Researcher: The target is a DUF370 domain-containing protein from Bacillota: MIVHIGDNISLLKKDILLMLDANTVSKSQDNKKFIENLIKNKSLVNKLDHNTKTYIIALDNSKKSQMAEYKRYKLYGSKISSSSILKRINTNGQDWGKVNG

The starting design is a 78-residue minibinder: QNPPEINITAFPSEDGIFRARRRNGKVRLELETKGKVRPVSFEEADELVRAVMKKIGTDLPLSSFLPEDALEQLRAQQ

This is the structural model for those sequences.
Amino acid sequence: MIVHIGDNISLLKKDILLMLDANTVSKSQDNKKFIENLIKNKSLVNKLDHNTKTYIIALDNSKKSQMAEYKRYKLYGSKISSSSILKRINTNGQDWGKVNG
Amino acid sequence: QNPPEINITAFPSEDGIFRARRRNGKVRLELETKGKVRPVSFEEADELVRAVMKKIGTDLPLSSFLPEDALEQLRAQQ
Repeated sequence: MIVHIGDNISLLKKDILLMLDANTVSKSQDNKKFIENLIKNKSLVNKLDHNTKTYIIALDNSKKSQMAEYKRYKLYGSKISSSSILKRINTNGQDWGKVNG
Repeated sequence: QNPPEINITAFPSEDGIFRARRRNGKVRLELETKGKVRPVSFEEADELVRAVMKKIGTDLPLSSFLPEDALEQLRAQQ
């Protein structure tokens, strides 16, 4: 199942692990440190800005073998709220009724 | 100084969606499975979050993602 998170980015639902509301992150030092560590580890895929509503952490399926102990993962920013992303997950990637409604 | 809203979503399994949310000062821990939502204890929620964090290669508990006032509220609910 494919999930569209905006900015022409699509993820496999099975790869999505965690979504954090940007407001939750901005008010928690532990969450900020978690996100900052992901950025330091070069896991960030797209640009983060003041319009970012959701941080998304997902598995990186491009790596087939591990040089280190850790699984590879990516961090995405989305301008779509986490609630709206969940609605897209629950509708199997079809956001509206089809050609005939 | 309004406490911030909390909205954390984790996917501990193919069918499971864990959510920790605070709206209007009330913190709820819930697990949705196949469209059915049930509340979960702090202990079960912590296990779900740790399972997700292991996939990212870290051992972070649920308490790492919640502010202290939310943790105090959850302790009071037992």

How does it sit?

Modeller: Its first strand pairs with the target's, with backbone hydrogen bonds from binder Asn7, Thr9 and Phe11 to target Asp21, Met19 and Leu17. Its helix covers target Leu17 and Leu18, and a later loop meets target Phe34. All structures and outcomes here are computed, not measured. Each step is compared with the reference, the best design so far.

Researcher: Before I order Ala10Arg with Phe11Met, do they hurt binding?

Modeller: Yes, predicted binding suffers. Arg10 gains a hydrogen bond to target Ile16's backbone. But Met11 keeps none of Phe11's contacts, which include target Ile16, Leu17, Met19, Leu86 and Ile89. That hydrophobic patch probably suits a broad ring.

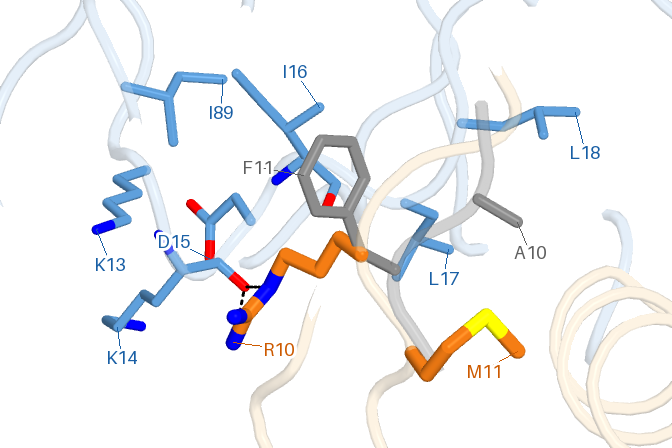
Phe11Met and Ala10Arg near target Ile16, Leu17 and Ile89, with old side chains gray, new ones orange and target residues blue. In every panel, a dashed line is a polar contact in that particular model; the text counts only contacts that most of the models share.

Researcher: Is it true that Ala10Gly with Phe11Tyr leaves binding unaffected?

Modeller: No, predicted binding drops sharply. Tyr11 keeps the strand pairing but loses target Lys13, Met19, Leu86 and Ile89. Its hydroxyl may fit poorly there, and glycine may loosen the strand.

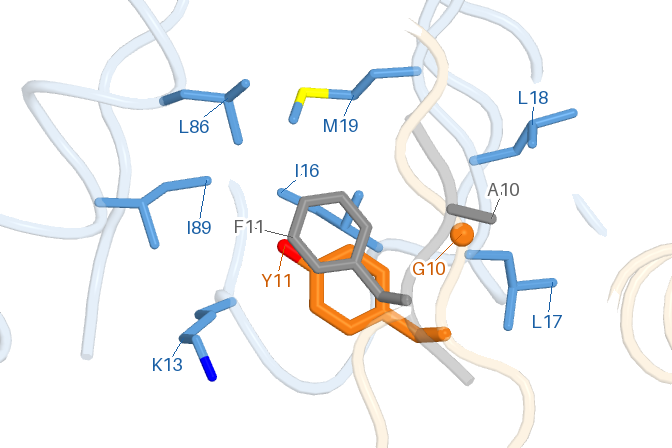
Phe11Tyr and Ala10Gly near target Leu17, Met19 and Ile89.

Researcher: Do Glu14Gln and Ile17Met improve binding?

Modeller: No, predicted binding stays about the same. Gln14 keeps the bond to target Lys13, which uses its backbone, and Met17 still meets target Leu86. The reference stands.

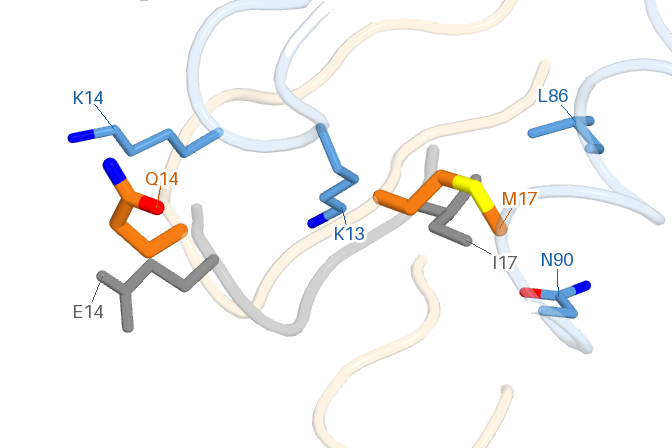
Ile17Met and Glu14Gln near target Lys13 and Leu86.

Researcher: Does Pro4Val with Ala10Ser gain or lose affinity?

Modeller: It loses predicted affinity. Val4 gives up proline's contact with target Lys27, and Ser10 makes no lasting contact. The binder shifts, and its Asn7 loses hydrogen bonds to target Asp21, Thr24 and Ser82.

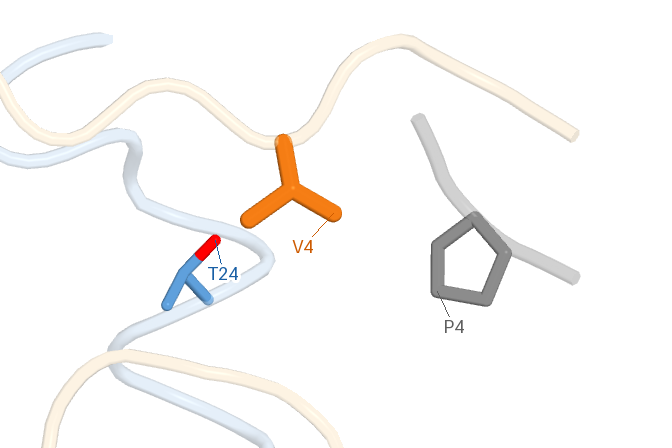
Pro4Val near target Thr24, with the old binder laid onto the new pose.

Researcher: Would Leu60Lys with Phe65Thr hurt binding?

Modeller: No, they are predicted to help, and this becomes the reference. In the binder's loop, Lys60 still touches target Phe34. Thr65 keeps the backbone bond to target Asn31 but loses the ring's contacts with target Leu20 and Phe34. The contacts don't explain the gain.

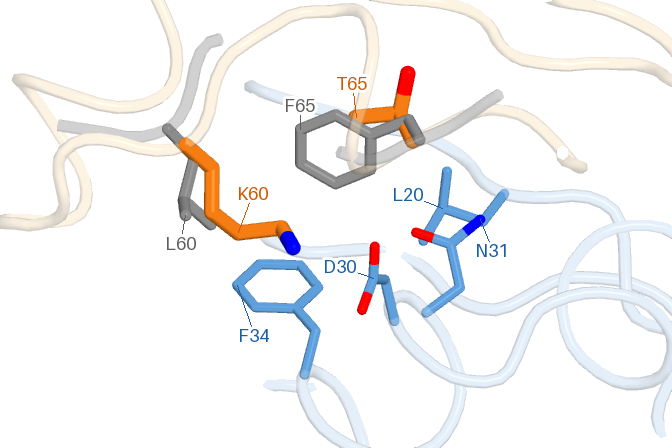
Phe65Thr and Leu60Lys near target Leu20, Asn31 and Phe34.

Researcher: Is binding unaffected by Pro4Ile with Gly57Glu?

Modeller: No, predicted binding falls steeply, and the binder has no reliable placement. Pro4 touches target Lys27 in the reference, while Gly57 has no stable contact. Both may matter for loop shape.

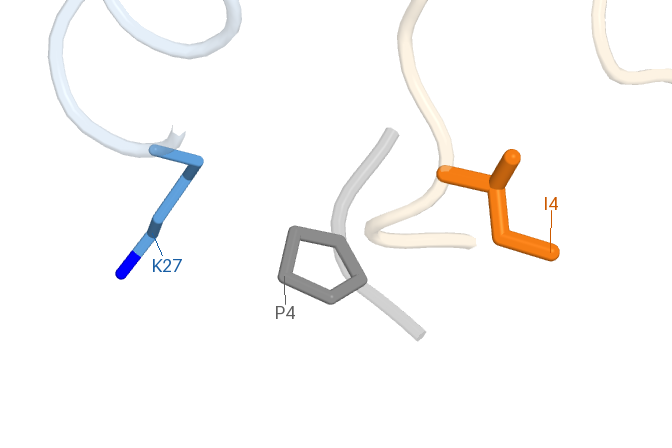
Pro4Ile near target Lys27, with the variant laid onto the earlier pose.

Researcher: Quick question: does Ala10Glu with Glu32Lys bind better?

Modeller: No, it is predicted to bind far worse, again with no trustworthy pose. In the reference, Ala10 only grazes target Leu17 and Leu18, and Glu32 grazes target Asn90. A charge beside those leucines could be costly, as could the reversal at 32.

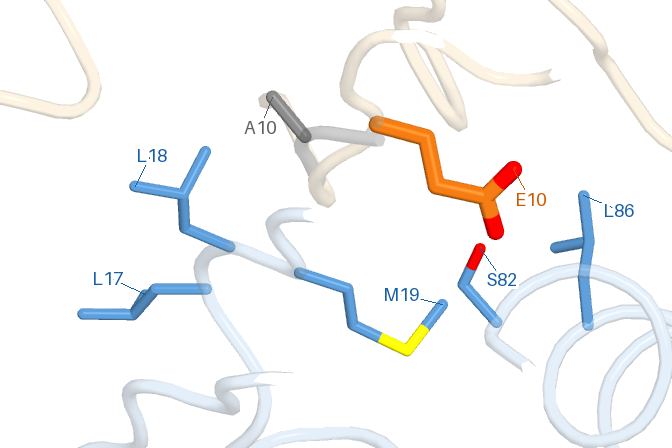
Ala10Glu near target Leu17 and Leu18, with the variant laid onto the earlier pose.

Researcher: Explain whether Ala10Gly with Arg19Phe gains or loses affinity.

Modeller: It loses a great deal of predicted affinity. Phe19 meets target Leu86 as arginine does, and Gly10 stays peripheral, so contacts offer no explanation. Both Gly10 variants fare badly, perhaps because glycine destabilizes strands.

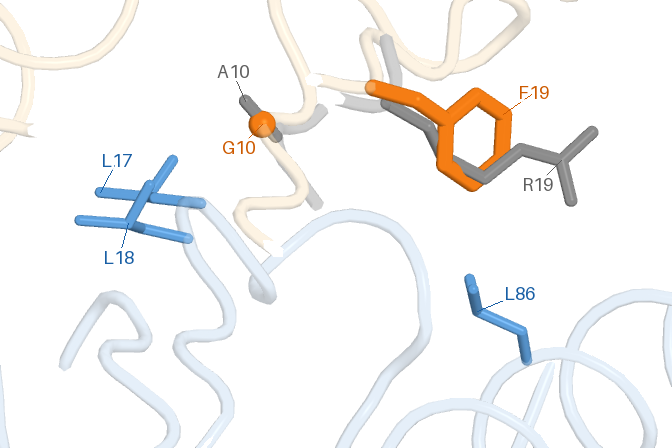
Ala10Gly and Arg19Phe near target Leu17, Leu18 and Leu86.

Researcher: Before I order Asn7Trp with Lys60Leu, does binding suffer?

Modeller: No, the prediction is essentially neutral, so the reference stays. Trp7 keeps the backbone pairing with target Asp21 and leans against target Thr24, but loses hydrogen bonds to target Ser82 and Ser83. Leu60 adds contacts with target Asp30 and Asn31, which may compensate.

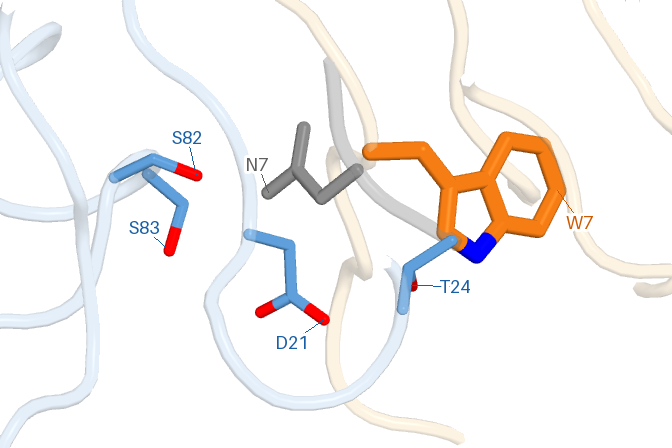
Asn7Trp near target Asp21, Thr24, Ser82 and Ser83.

Researcher: Would Glu32Ala with Val52Leu leave binding unchanged?

Modeller: No, predicted binding drops. Ala32 loses a faint contact with target Asn90, while Leu52 still meets target Leu17. Binder Pro4 leaves target Lys27 and binder Arg22 comes near it, so repulsion may contribute.

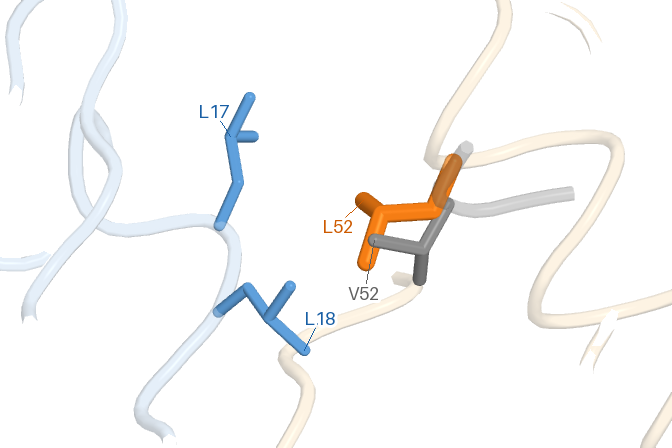
Val52Leu near target Leu17 and Leu18.

Researcher: Do Ser64Tyr and Thr65Phe make it bind better?

Modeller: Yes, predicted binding goes up, and this becomes the reference. Ser64 touches only target Asp30, whereas Tyr64 also hydrogen-bonds to that residue's backbone and reaches target Phe34. The restored Phe65 joins it there as Lys60 lets go. Clustered aromatic rings plausibly help, though neither mutation is isolated.

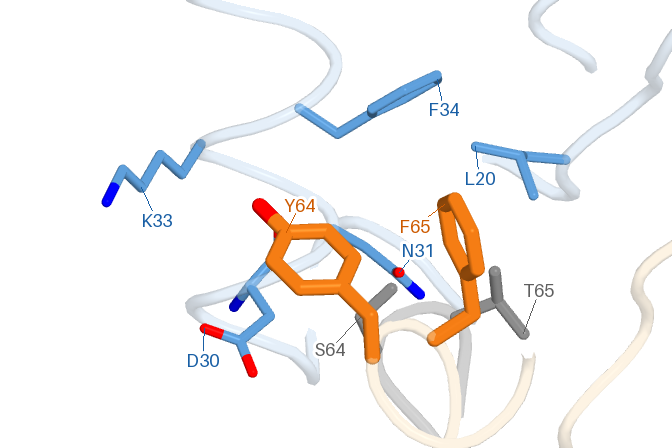
Ser64Tyr and Thr65Phe near target Asp30, Asn31 and Phe34.

Researcher: Does Arg19Val with Ile56Trp gain or lose affinity?

Modeller: It loses heavily in the prediction. Val19 hardly reaches target Leu86, which arginine contacts. On the binder's helix, Trp56 trades target Leu17 for Phe34 and Leu38, and binder Met53 loses target Phe34. The large ring may crowd its neighbours.

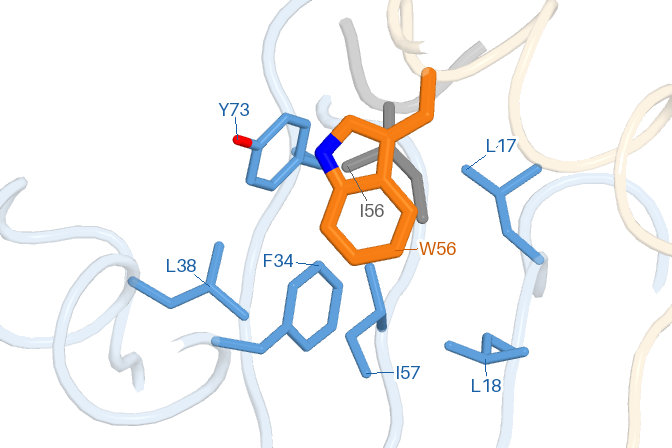
Ile56Trp near target Leu17, Phe34, Leu38 and Tyr73.

Researcher: Would ordering Ala10Met with Tyr64Phe cost binding?

Modeller: Yes, predicted binding suffers. Met10 settles against target Leu18, while binder Ile56 loses target Leu18 and Ile57, suggesting competition for space. Phe64 keeps tyrosine's packing but lacks its hydrogen bond to target Asp30.

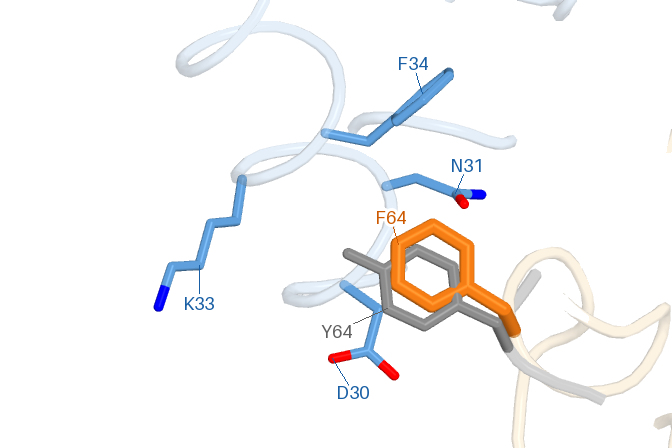
Tyr64Phe near target Asp30 and Phe34.

Researcher: Is it true that Ile6Val with Thr9Val makes no difference?

Modeller: No, predicted binding plunges. The strand slips, so binder Ile8 and Ala10 pair with target Asp21 and Met19 in place of residues 7 and 9. Val6 now meets target Asp21, and Val9 meets target Leu20.

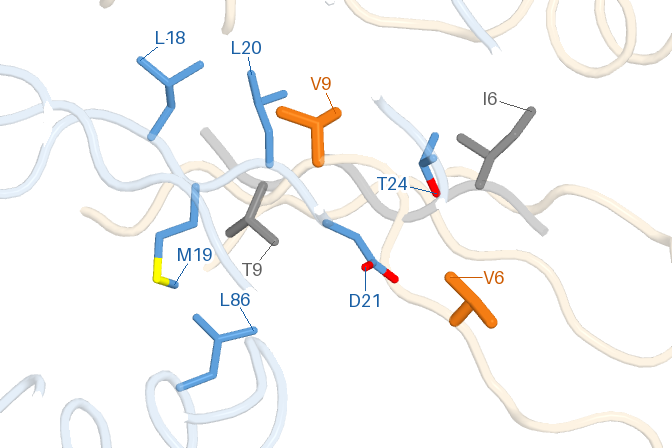
Thr9Val and Ile6Val near target Met19, Leu20 and Asp21.

Researcher: Does Thr9Val with Met53Leu bind better?

Modeller: No, it is predicted to bind worse. Here Val9 keeps threonine's contacts with target Met19 and Leu86. The shorter Leu53 holds target Phe34 but loses Leu18, as does binder Ile56, which may weaken the helix's grip.

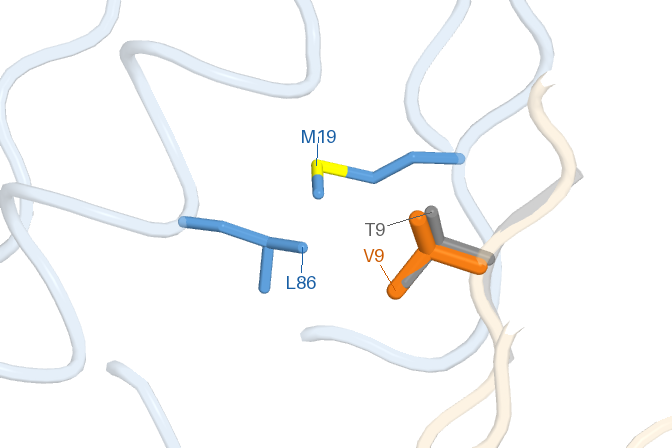
Thr9Val near target Met19 and Leu86.

Researcher: Is affinity gained or lost with Thr9Asn and Tyr64Ala?

Modeller: Neither: predicted affinity is conserved, and the reference stays. Asn9 still pairs with target Met19 but loses Leu86. Ala64 gives up tyrosine's contacts, while binder Lys60 steps in, bonding to target Asp30 and Asn31 and touching Phe34. Tyr64 therefore seems replaceable.

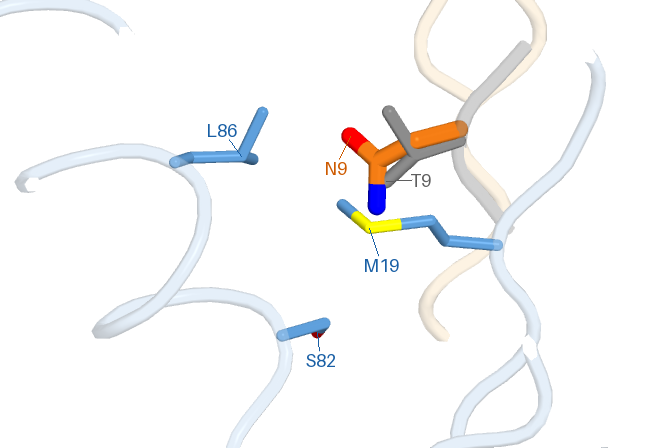
Thr9Asn near target Met19, Ser82 and Leu86.

Researcher: Before I order Thr9Val with Ile56Phe, do they hurt?

Modeller: Yes, predicted binding suffers badly. Val9 stays paired but loses target Leu86. Phe56 loses target Leu18, and binder Met53 again loses target Phe34. As with tryptophan, a ring at 56 may be too bulky.

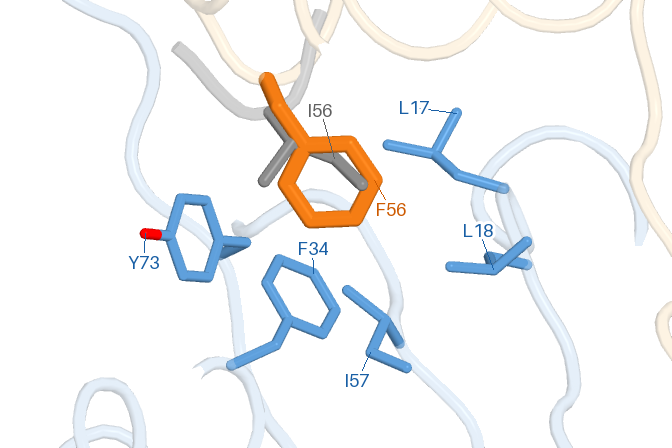
Ile56Phe near target Leu17, Leu18, Ile57 and Tyr73.

Researcher: Would binding be unaffected by Ile8Val with Thr9Met?

Modeller: No, predicted binding drops. The smaller Val8 keeps target Leu20 but loses Thr24. Met9 adds target Ser82 to threonine's contacts, while binder Phe11 loses target Leu86, perhaps nudged aside.

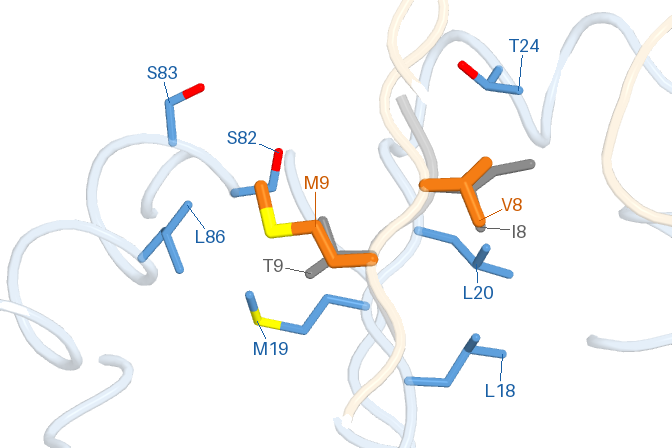
Thr9Met and Ile8Val near target Leu20, Thr24, Ser82 and Leu86.

Researcher: Which design comes out best?

Modeller: The one carrying Leu60Lys and Ser64Tyr, with Phe65 restored: QNPPEINITAFPSEDGIFRARRRNGKVRLELETKGKVRPVSFEEADELVRAVMKKIGTDKPLSYFLPEDALEQLRAQQ

Its modelled interface is confident, and it is predicted to bind far better than the start.

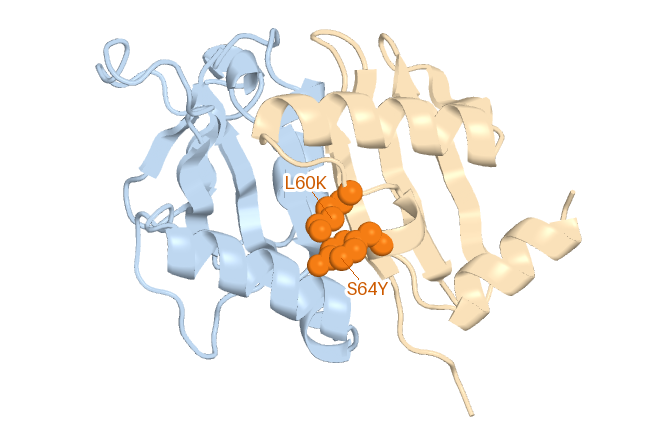
The final complex, with the target pale blue, the binder pale orange and side chains that differ from the start as orange spheres.

Researcher: What does this target want from a binder?

Modeller: The predictions favor a strand held in register with target Leu17, Met19 and Asp21 through binder positions 11, 9 and 7. They favor phenylalanine at 11 for the hydrophobic patch, alanine at 10, isoleucine at 8, and a small polar residue at 9, where threonine and asparagine fare better than valine or methionine. On the helix, Val52, Met53 and Ile56 supply nonaromatic packing against target Leu17 and Leu18. The later loop does best covering target Asp30, Asn31 and Phe34 with Tyr64 and Phe65, with Lys60 able to stand in for the tyrosine.

The predictions argue against rings at 56, glycine or charge at 10, and replacing Pro4, Arg19 or Glu32. Mutations come in pairs throughout, so each single-position preference is an inference.